# Mutating an antibody Fv against a YlmC/YmxH family sporulation protein

An arginine on a β-strand marked the modelled binding site on the target, a YlmC/YmxH family sporulation protein from Eubacteriales. Near it lay an acidic loop and several hydrophobic strand residues. The binder was a 240-residue antibody Fv. Every structure described here, and every gain, loss or tie, was a computational estimate rather than a measurement.

Target sequence: MNISMEQLRYKEVVSLADGTRFGYVGDLEVDTDLGQVTALIIPGRPRLLGLLGREPDRTIPWSAVRRFGEDIVLADLPGQRGD

Starting Fv: VH: QVQLQESGPGLVKPSETLSLTCTVSGGSISGSYYDWGWIRQPPGKGLEWIGSISLPRNTNYNPSLKSRVTISVDTSKNQFSLKMNSMTAADTAVYYCAREDIEKRKGPESKILIYFAYWGQGTLVTVSS VL: QSALTQPPSVSGAPGQRVAISCTGSSANISPGFAVHWYQQLPRTAPKLLIYGTNNRQSGVPDRFSGSQSGTSASLVITGLQPEDEADYFCQSLDFSTGASVFGTGTKVTVL

Predicted structure:
């Protein structure tokens, strides 16, 4: 299955460890030597409509991705407490 | 309408490996957002999830069975398979294959839905010397 | 492991209401994850009955309904019919282990 970036942006990442919702996929990391996706990127949210900058982006390693649905990514990640 | 059918031996000797295949018709394993799972039911008892596989390579196994279970897919035959090593009498059961659906419900209290939408008819596997 | 707890059996006369409880923990029944129900007629495979807490699968009569609150879920059959005599299983995701878990099963007997 090939998934476009447009399709990925529709998906919310959820932790399998505790059900934490990490947010929607916004970007990818790619290893250019291997030609492989290495991570999903969830953009940090704007603070005060951007007036105080943005929260840090969250990097979800590709190795942690367990299941894809049409509008969801289930990931094997530590939840809120460990992250 | 998607249909699933289990196939494989009905009798396995203790310590040997069970090998079952599920053939999917009326839909494709390749290019879908569905997971494909195996569930078993000892005679007169409840249901136990064995494991599921999604494409391309993600497998999830019941922790109590993980050390001896392998689930694989052959997309060219539209089939997925179960191998279970070191069979014992306790593994005697009806084995089902199923399509596992993953959905997110929108709304103020959104929920994650992970459920087995379509089941095969099941195949009895007896472990006997 | 963590099976969801159901009563072993419930019974009712035709036309009556029966309810089947499904009790779990915060790790496998929560507001974020839905509970599903399966009907297993004698000597047949289970089939999906209710998904997403309260949605009936195609072909399921409206006398079947589901609900979920706290760490519990319930399946209700109103207007009980002889053909409803079966085993019923709830199912959820145990997100402490990532495993799908089934309830212990309930035999419904129509008197």
């Amino acid at each position: 299955m090939n998934i476009s970036m447009e399709q990925l942006r529709y998906k919310e990442v959820v932790s399998l460890a505790d059900g934490t919702r990490f947010g929607y996929v916004g970007d990818l990391e790619v290893d250019t030597d291997l030609g492989q996706v290495t991570a999903l990127i969830i953009p940090g949210r704007p603070r005060l409509l951007g007036l105080l900058g943005r929260e840090p982006d969250r990097t979800i390693p590709w190795s942690a991705v367990r299941r894809f649905g049409e509008d969801i990514v289930l990931a094997d990640l530590p939840g809120q407490r460990g992250d | 309408q998607v249909q699933l059918q289990e196939s494989g031996p009905g009798l396995v000797k203790p310590s040997e490996t069970l090998s079952l295949t599920c053939t999917v018709s009326g839909g494709s394993i390749s290019g879908s957002y569905y997971d494909w799972g195996w569930i078993r039911q000892p005679p007169g008892k409840g249901l136990e999830w064995i494991g599921s596989i999604s494409l391309p390579r993600n497998t999830n196994y019941n922790p109590s069975l993980k050390s001896r279970v392998t689930i694989s897919v052959d997309t060219s035959k539209n089939q997925f398979s179960l191998k279970m090593n070191s069979m014992t009498a306790a593994d005697t059961a009806v084995y089902y294959c199923a399509r596992e659906d993953i959905e997110k419900r929108k709304g103020p209290e959104s929920k994650i839905l992970i459920y087995f939408a379509y089941w095969g008819q099941g195949t009895l596997v007896t472990v006997s010397s | 492991q963590s099976a969801l707890t159901q009563p072993p059996s419930v019974s009712g006369a035709p036309g009556q209401r029966v309810a089947i409880s499904c009790t779990g923990s915060s790790a496998n029944i929560s507001p974020g994850f839905a509970v599903h129900w399966y009907q297993q007629l004698p000597r047949t495979a289970p089939k999906l009955l209710i998904y997403g807490t309260n949605n009936r699968q195609s072909g399921v009569p409206d006398r079947f309904s589901g609900s979920q609150s706290g760490t519990s879920a319930s399946l209700v059959i109103t207007g009980l019919q002889p053909e409803d005599e079966a085993d019923y299983f709830c199912q959820s995701l145990d997100f402490s282990t990532g495993a799908s878990v089934f309830g212990t099963g309930t035999k419904v007997t129509v008197l």

Binder residues carry H: for the heavy chain or L: for the light chain, and unprefixed residues belong to the target. Numbering runs sequentially along each chain. Each variant was built on and compared with the reference, the best design up to that point, beginning with the starting Fv.

## H:Ser32→Asp + H:Ser54→Ala

H:Ser32 in CDR-H1 grazed Met1, and H:Ser54 in CDR-H2 hydrogen-bonded to the backbone of Arg66. In simulations of the complex, the variant was predicted to bind less favorably than the reference and was dropped. It had no reliable pose. Losing the H:Ser54 hydroxyl or adding a charge at H:32 could have been responsible.

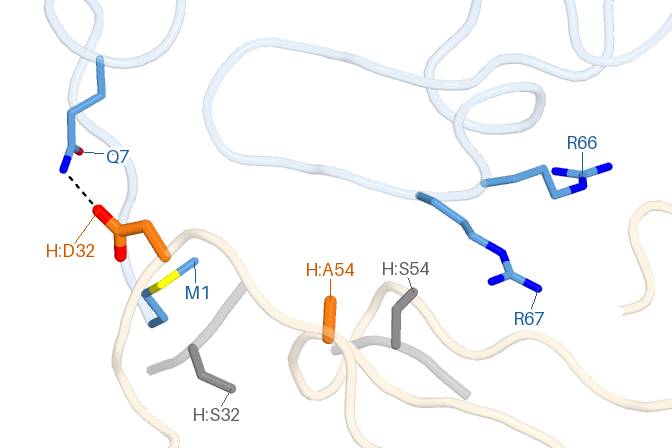
H:Ser32→Asp + H:Ser54→Ala with Met1, Gln7, Arg66 and Arg67, showing old side chains in gray, new ones in orange and target residues in blue. In every panel, a dashed line is a polar contact in that particular model; only those that persist from model to model count as bonds in the text.

## H:Arg57→Leu + H:Lys104→Val

H:Arg57 in CDR-H2 had no lasting target contact. H:Lys104 in CDR-H3 formed a salt bridge with Glu12, hydrogen-bonded to Tyr24, and met Asp71 through packing and a backbone hydrogen bond. Predicted affinity decreased, and the reference stood. The complex could not be modelled with confidence. Valine was probably too short to compensate for the lysine's polar contacts, though H:Arg57→Leu may have contributed.

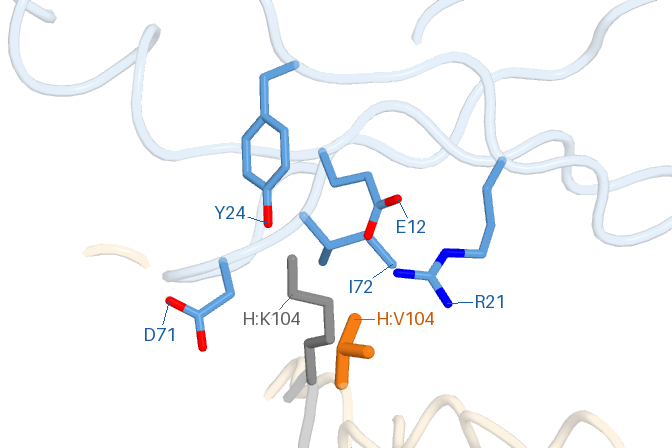
H:Lys104→Val with Glu12, Arg21, Tyr24, Asp71 and Ile72.

## H:Glu103→Arg + H:Lys104→Phe

In CDR-H3, H:Glu103 only brushed Asp71, while H:Lys104 engaged Glu12, Tyr24 and Asp71. As far as predicted binding went, the pair was beneficial, and the variant became the reference.

H:Arg103 formed a salt bridge with Glu70. H:Phe104 lay against Val14, Arg21 and Ile72 and kept the backbone hydrogen bond to Asp71. Elsewhere, H:Ile102 gained contact with Gly69 and a backbone hydrogen bond with Glu70, and H:Pro56 reached Trp62, while H:Ile112 lost Ile72 and L:Phe33 lost Gly19. A positive charge plausibly suited the acidic loop, and a ring suited the nonpolar patch beside it, but their shares could not be separated.

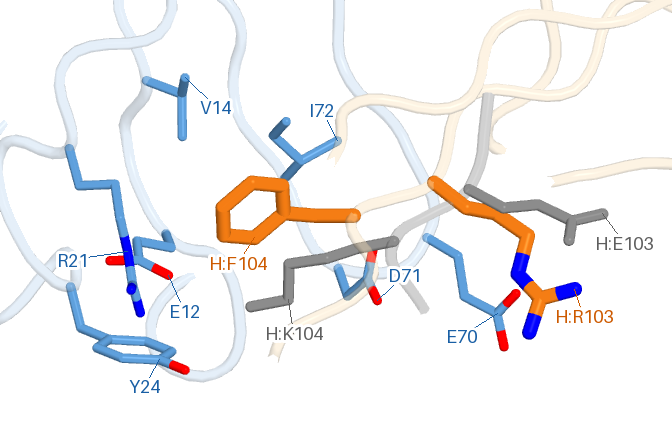
H:Glu103→Arg + H:Lys104→Phe with Glu12, Val14, Arg21, Glu70, Asp71 and Ile72.

## H:Asp35→Leu + H:Ile102→Glu

H:Asp35 in CDR-H1 formed a salt bridge with Arg67. H:Ile102 rested against Arg67 and Gly69 and paired its backbone with that of Glu70. The variant was predicted to bind far less strongly and was discarded. No dependable pose emerged. Leucine could not balance the charge of Arg67, and glutamate put an acid where a hydrocarbon had fitted, so either could have hurt.

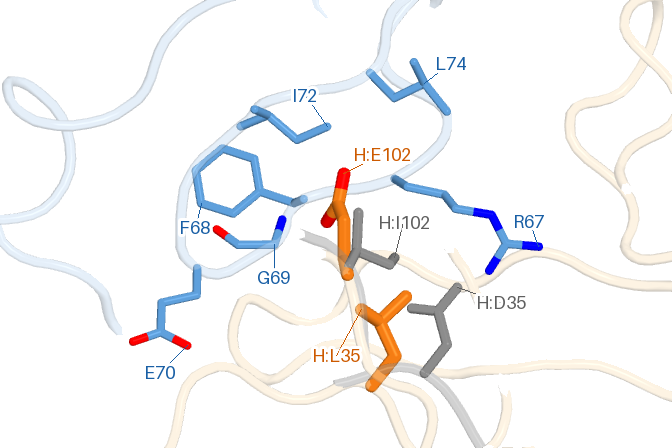
H:Ile102→Glu + H:Asp35→Leu with Arg67, Gly69, Glu70 and Leu74.

## H:Ile102→Trp + H:Phe104→Asp

H:Ile102 lay along Arg67 and Gly69, and H:Phe104 covered Val14, Arg21 and Ile72. The modelled interaction with the target suffered badly, and neither mutation was kept. The pose was uncertain. Tryptophan may have been too bulky, while aspartate would have left the nonpolar patch uncovered and brought negative charge near Glu12 and Asp71.

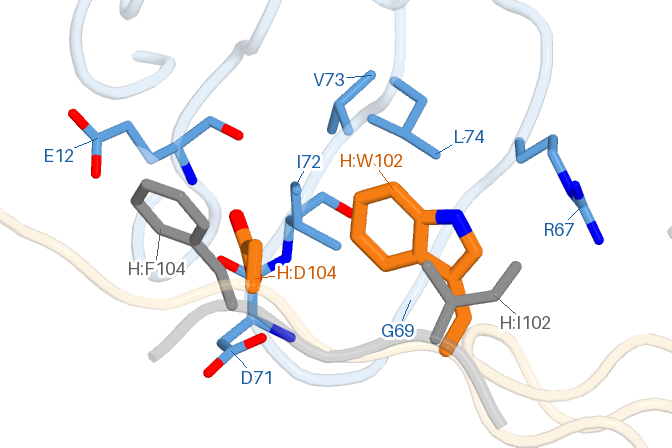
H:Ile102→Trp + H:Phe104→Asp, laid onto the reference pose, with Glu12, Arg67, Gly69, Asp71 and Ile72.

## H:Tyr33→Ser + H:Ile112→Met

H:Tyr33 in CDR-H1 touched Ile3, Gln7, Lys11 and Gly69 and hydrogen-bonded to Gln7. H:Ile112 in CDR-H3 sat against Val14 and Leu74. In simulations, the variant was predicted to bind less favorably than the reference, which was retained. Its placement on the target was unresolved. Serine may have been too short to find polar partners, or flexible methionine may have fitted the strand surface less well than isoleucine.

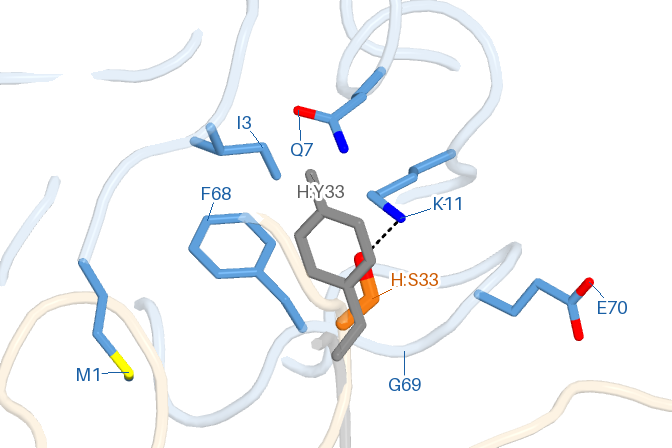
H:Tyr33→Ser with Ile3, Gln7, Lys11 and Gly69.

## H:Tyr33→Asn + L:Phe95→Ile

H:Tyr33 again started from its contacts with Ile3, Gln7, Lys11 and Gly69, while L:Phe95 in CDR-L3 skimmed Leu16 and Ala17. Predicted affinity increased, making this the new reference.

H:Asn33 hydrogen-bonded to Lys11 and nestled against Gly69 and Glu70. L:Ile95 remained as marginal as the phenylalanine, and H:Ile102 gained contact with Leu74. An aromatic ring was thus dispensable at H:33, where a compact amide may have fitted between the lysine and the acidic loop. The light-chain mutation could also have played a part.

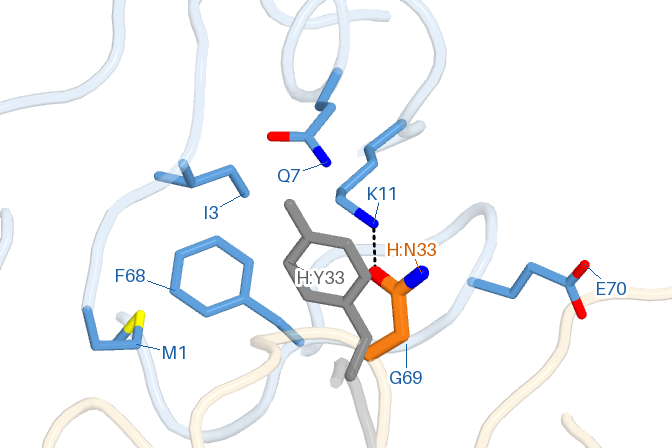
H:Tyr33→Asn with Gln7, Lys11, Gly69 and Glu70.

## H:Ser32→Phe + H:Glu100→Gln

H:Ser32 lightly touched Ile3, Phe68 and Gly69, and H:Glu100 in CDR-H3 formed a salt bridge with Arg67. For computed binding, the pair was detrimental and was set aside. H:Phe32 lay against Met1, Ile3 and Phe68, while H:Gln100 held Arg67 by a hydrogen bond alone. The added hydrophobic contact may not have repaid the lost charge pairing, or H:32 may simply have preferred serine.

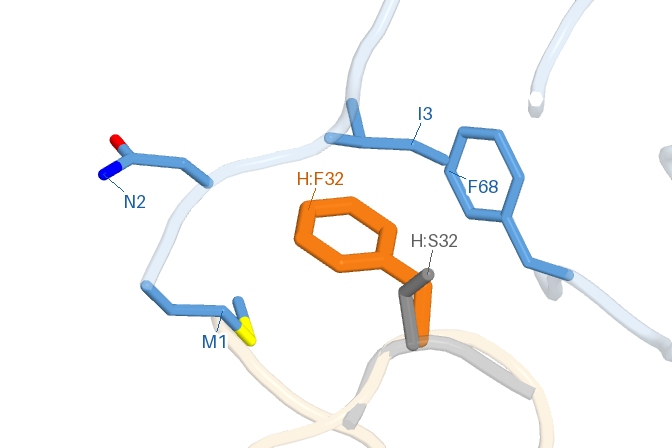
H:Ser32→Phe with Met1, Asn2, Ile3 and Phe68.

## H:Ile102→Arg + H:Phe104→Asp

H:Ile102 contacted Arg67, Gly69 and Leu74, and H:Phe104 contacted Glu12, Val14, Arg21 and Ile72. The variant was expected to bind much less strongly, and it went no further. It lacked a trustworthy pose. Arginine at H:102 would have faced the like charge of Arg67. H:Asp104 had also appeared in an earlier steep decline, although never on its own.

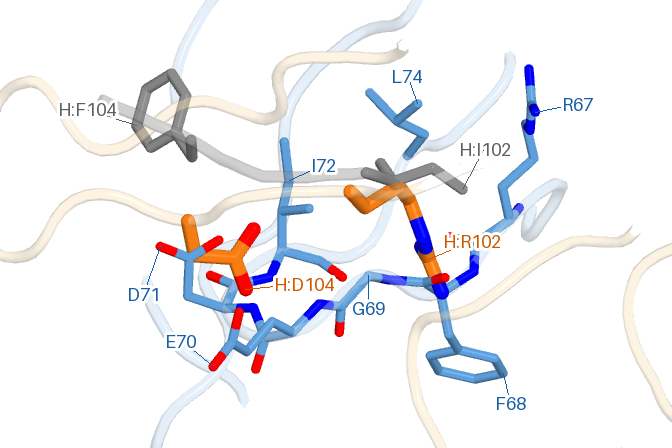
H:Ile102→Arg + H:Phe104→Asp, laid onto the reference pose, with Arg67, Gly69, Asp71, Ile72 and Leu74.

## H:Asp35→Lys + H:Lys106→Gln

H:Asp35 paired with Arg67, and H:Lys106 in CDR-H3 hydrogen-bonded to Tyr24. The predicted interaction suffered greatly, leaving the reference unchanged. No clear binding mode was found. Reversing the charge at H:35 likely turned attraction to Arg67 into repulsion, and glutamine removed a positive charge from the neighborhood of Glu12.

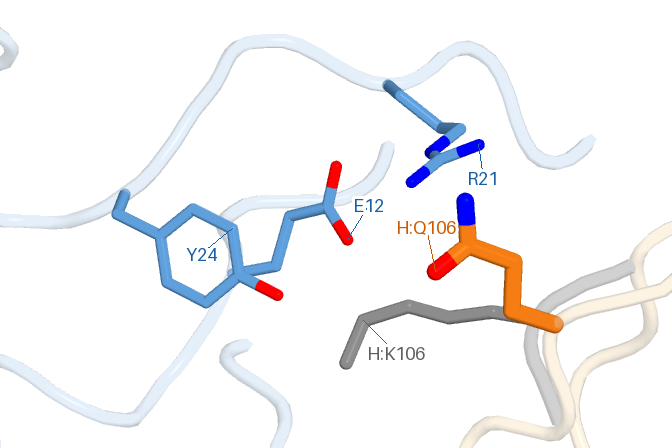
H:Lys106→Gln, laid onto the reference pose, with Glu12, Arg21 and Tyr24.

## H:Leu55→Phe + H:Ile112→Leu

H:Leu55 in CDR-H2 leaned on Met1, and H:Ile112 on Val14, Ile72 and Leu74. In simulations, the variant was predicted to bind far less favorably than the reference and was rejected. Without a reliable pose, the size of the loss from such conservative mutations went unexplained. Phenylalanine may have crowded the target's N-terminus, or H:112 may have needed isoleucine's β-branched shape.

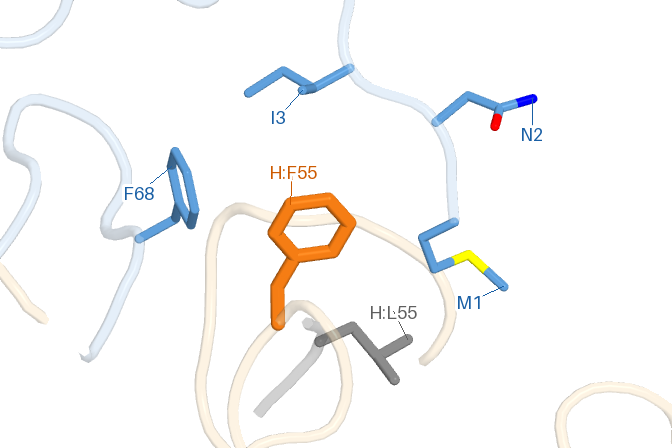
H:Leu55→Phe with Met1, Asn2, Ile3 and Phe68.

## H:Phe104→Arg + L:Phe33→Leu

H:Phe104 lay among Glu12, Val14, Arg21 and Ile72, and L:Phe33 in CDR-L1 touched Leu16. Computed affinity decreased sharply, so both phenylalanines stayed.

H:Arg104 formed a salt bridge with Glu12 and kept the Ile72 contact and the backbone bond to Asp71, but it lost Val14 and sat near the like charge of Arg21. L:Leu33 made no persistent contact. The salt bridge apparently could not offset the repulsion and the lost aromatic packing on both chains.

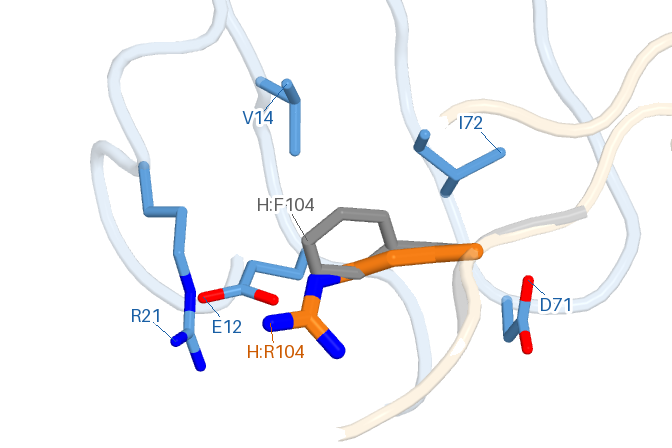
H:Phe104→Arg with Glu12, Val14, Arg21, Asp71 and Ile72.

## H:Gly31→Ala + H:Ile114→Pro

H:Gly31 in CDR-H1 made slight contact with Met1, and H:Ile114 in CDR-H3 rested on Leu74. For predicted binding, the pair was highly detrimental and was not carried forward. The pose was indeterminate. Both mutations restricted the backbone, and proline also removed an amide hydrogen, so a distorted loop was a plausible cause.

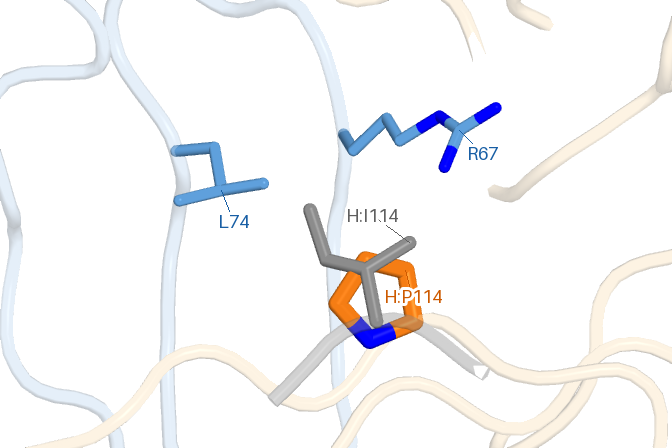
H:Ile114→Pro with Arg67 and Leu74.

## H:Ser54→Thr + L:Ile95→Val

H:Ser54 now only grazed Arg66, and L:Ile95 skimmed Leu16 and Ala17. The variant was predicted to bind about as strongly as the reference, which stayed in place. H:Thr54 met Arg67, while L:Val95 brushed only Ala17. Threonine kept the hydroxyl and valine the branched hydrocarbon, which probably explained why these peripheral positions tolerated them.

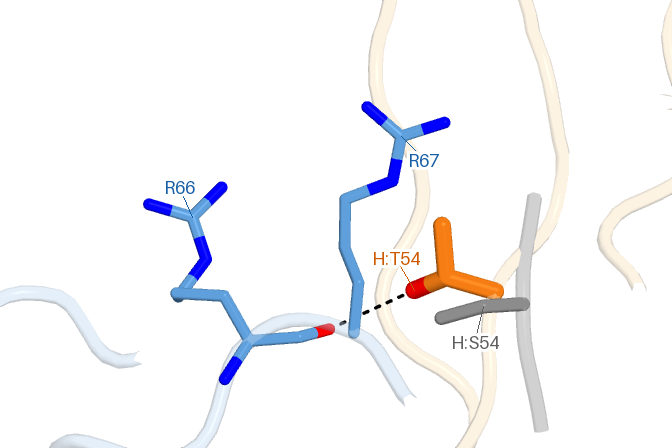
H:Ser54→Thr with Arg66 and Arg67.

## H:Lys106→Arg + L:Gly32→Tyr

H:Lys106 hydrogen-bonded to Tyr24, and L:Gly32 in CDR-L1 had no regular target contact. The modelled interaction benefited, and the variant took over as the reference.

H:Arg106 kept the Tyr24 hydrogen bond, formed salt bridges with Glu12 and Asp71, and hydrogen-bonded to the Asp71 backbone. It also lay against Arg21 despite their like charges. L:Tyr32 reached Asp18. The broad guanidinium group likely linked partners that lysine could not span, and the surrounding acids may have offset the repulsion from Arg21. The tyrosine's contribution was not isolated.

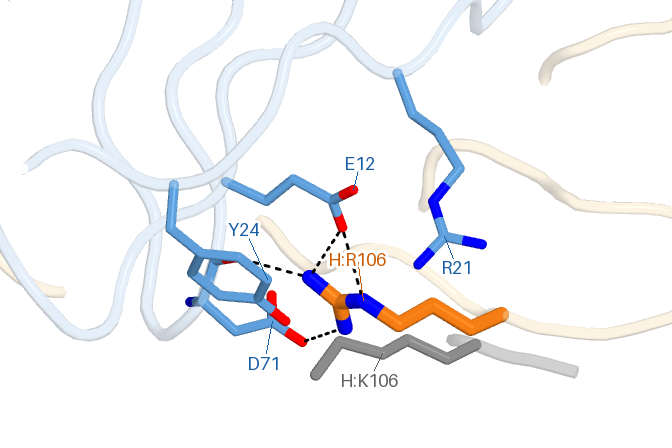
H:Lys106→Arg with Glu12, Arg21, Tyr24 and Asp71.

## H:Leu55→Ala + H:Ser110→Pro

H:Leu55 touched Met1 and Phe68, whereas H:Ser110 in CDR-H3 no longer held any consistent contact. In simulations, the variant was predicted to bind about as favorably as the reference and did not replace it. H:Ala55 still reached Met1 and Phe68, and H:Pro110 just brushed Arg21. A methyl group seemed sufficient at H:55, and this part of CDR-H3 apparently accommodated proline.

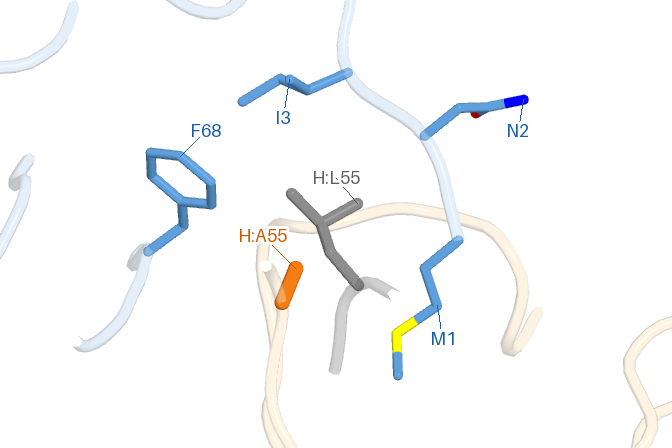
H:Leu55→Ala with Met1, Asn2, Ile3 and Phe68.

## H:Arg103→Tyr + H:Ile112→Trp

H:Arg103 formed a salt bridge with Glu70, and H:Ile112 sat against Val14 and Leu74. Predicted affinity decreased steeply, and the reference was kept. No credible pose was obtained. Tyrosine gave up the charge pairing, and tryptophan may have overfilled the space beside the strands.

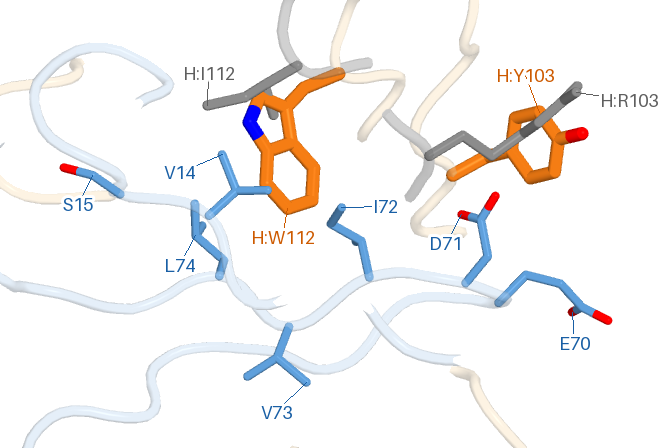
H:Arg103→Tyr + H:Ile112→Trp with Val14, Glu70, Ile72 and Leu74.

## The final design

The best design carried H:Tyr33→Asn + H:Glu103→Arg + H:Lys104→Phe + H:Lys106→Arg + L:Gly32→Tyr + L:Phe95→Ile. It was predicted to bind far more favorably than the starting Fv, with a confidently modelled interface.

Final Fv: VH: QVQLQESGPGLVKPSETLSLTCTVSGGSISGSNYDWGWIRQPPGKGLEWIGSISLPRNTNYNPSLKSRVTISVDTSKNQFSLKMNSMTAADTAVYYCAREDIRFRRGPESKILIYFAYWGQGTLVTVSS VL: QSALTQPPSVSGAPGQRVAISCTGSSANISPYFAVHWYQQLPRTAPKLLIYGTNNRQSGVPDRFSGSQSGTSASLVITGLQPEDEADYFCQSLDISTGASVFGTGTKVTVL

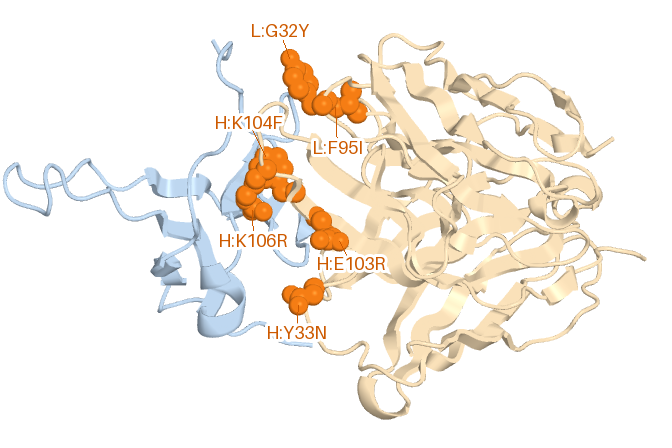
The whole final complex, with the target in pale blue, the binder in pale orange and side chains that differ from the start as orange spheres.

## What the predictions favored against this target

Because mutations came in pairs, these preferences were inferences. The predictions favored matched charges: acids at H:35 and H:100 for Arg67, arginine at H:103 for Glu70, and arginine at H:106 for Glu12 and Asp71. They also favored hydrophobic cover of Val14, Ile72 and Leu74, supplied by phenylalanine at H:104 and isoleucine at H:102, H:112 and H:114. The backbones of H:102 and H:104 hydrogen-bonded to Glu70 and Asp71.

Around this core, the preferred design had asparagine at H:33 for Lys11 and Glu70, and aromatic rings at L:32 and L:33 for Asp18 and Leu16. H:54, H:55, H:110 and L:95 tolerated some modest substitutions without a predicted gain.

The predictions argued against removing or reversing the acids facing Arg67, putting charge or bulk at H:102, exchanging H:Phe104 for a charged residue, and placing proline at H:114. Every variant that replaced H:Ile112 was also predicted to fare worse, even with leucine or methionine, suggesting that shape mattered there as well as hydrophobicity.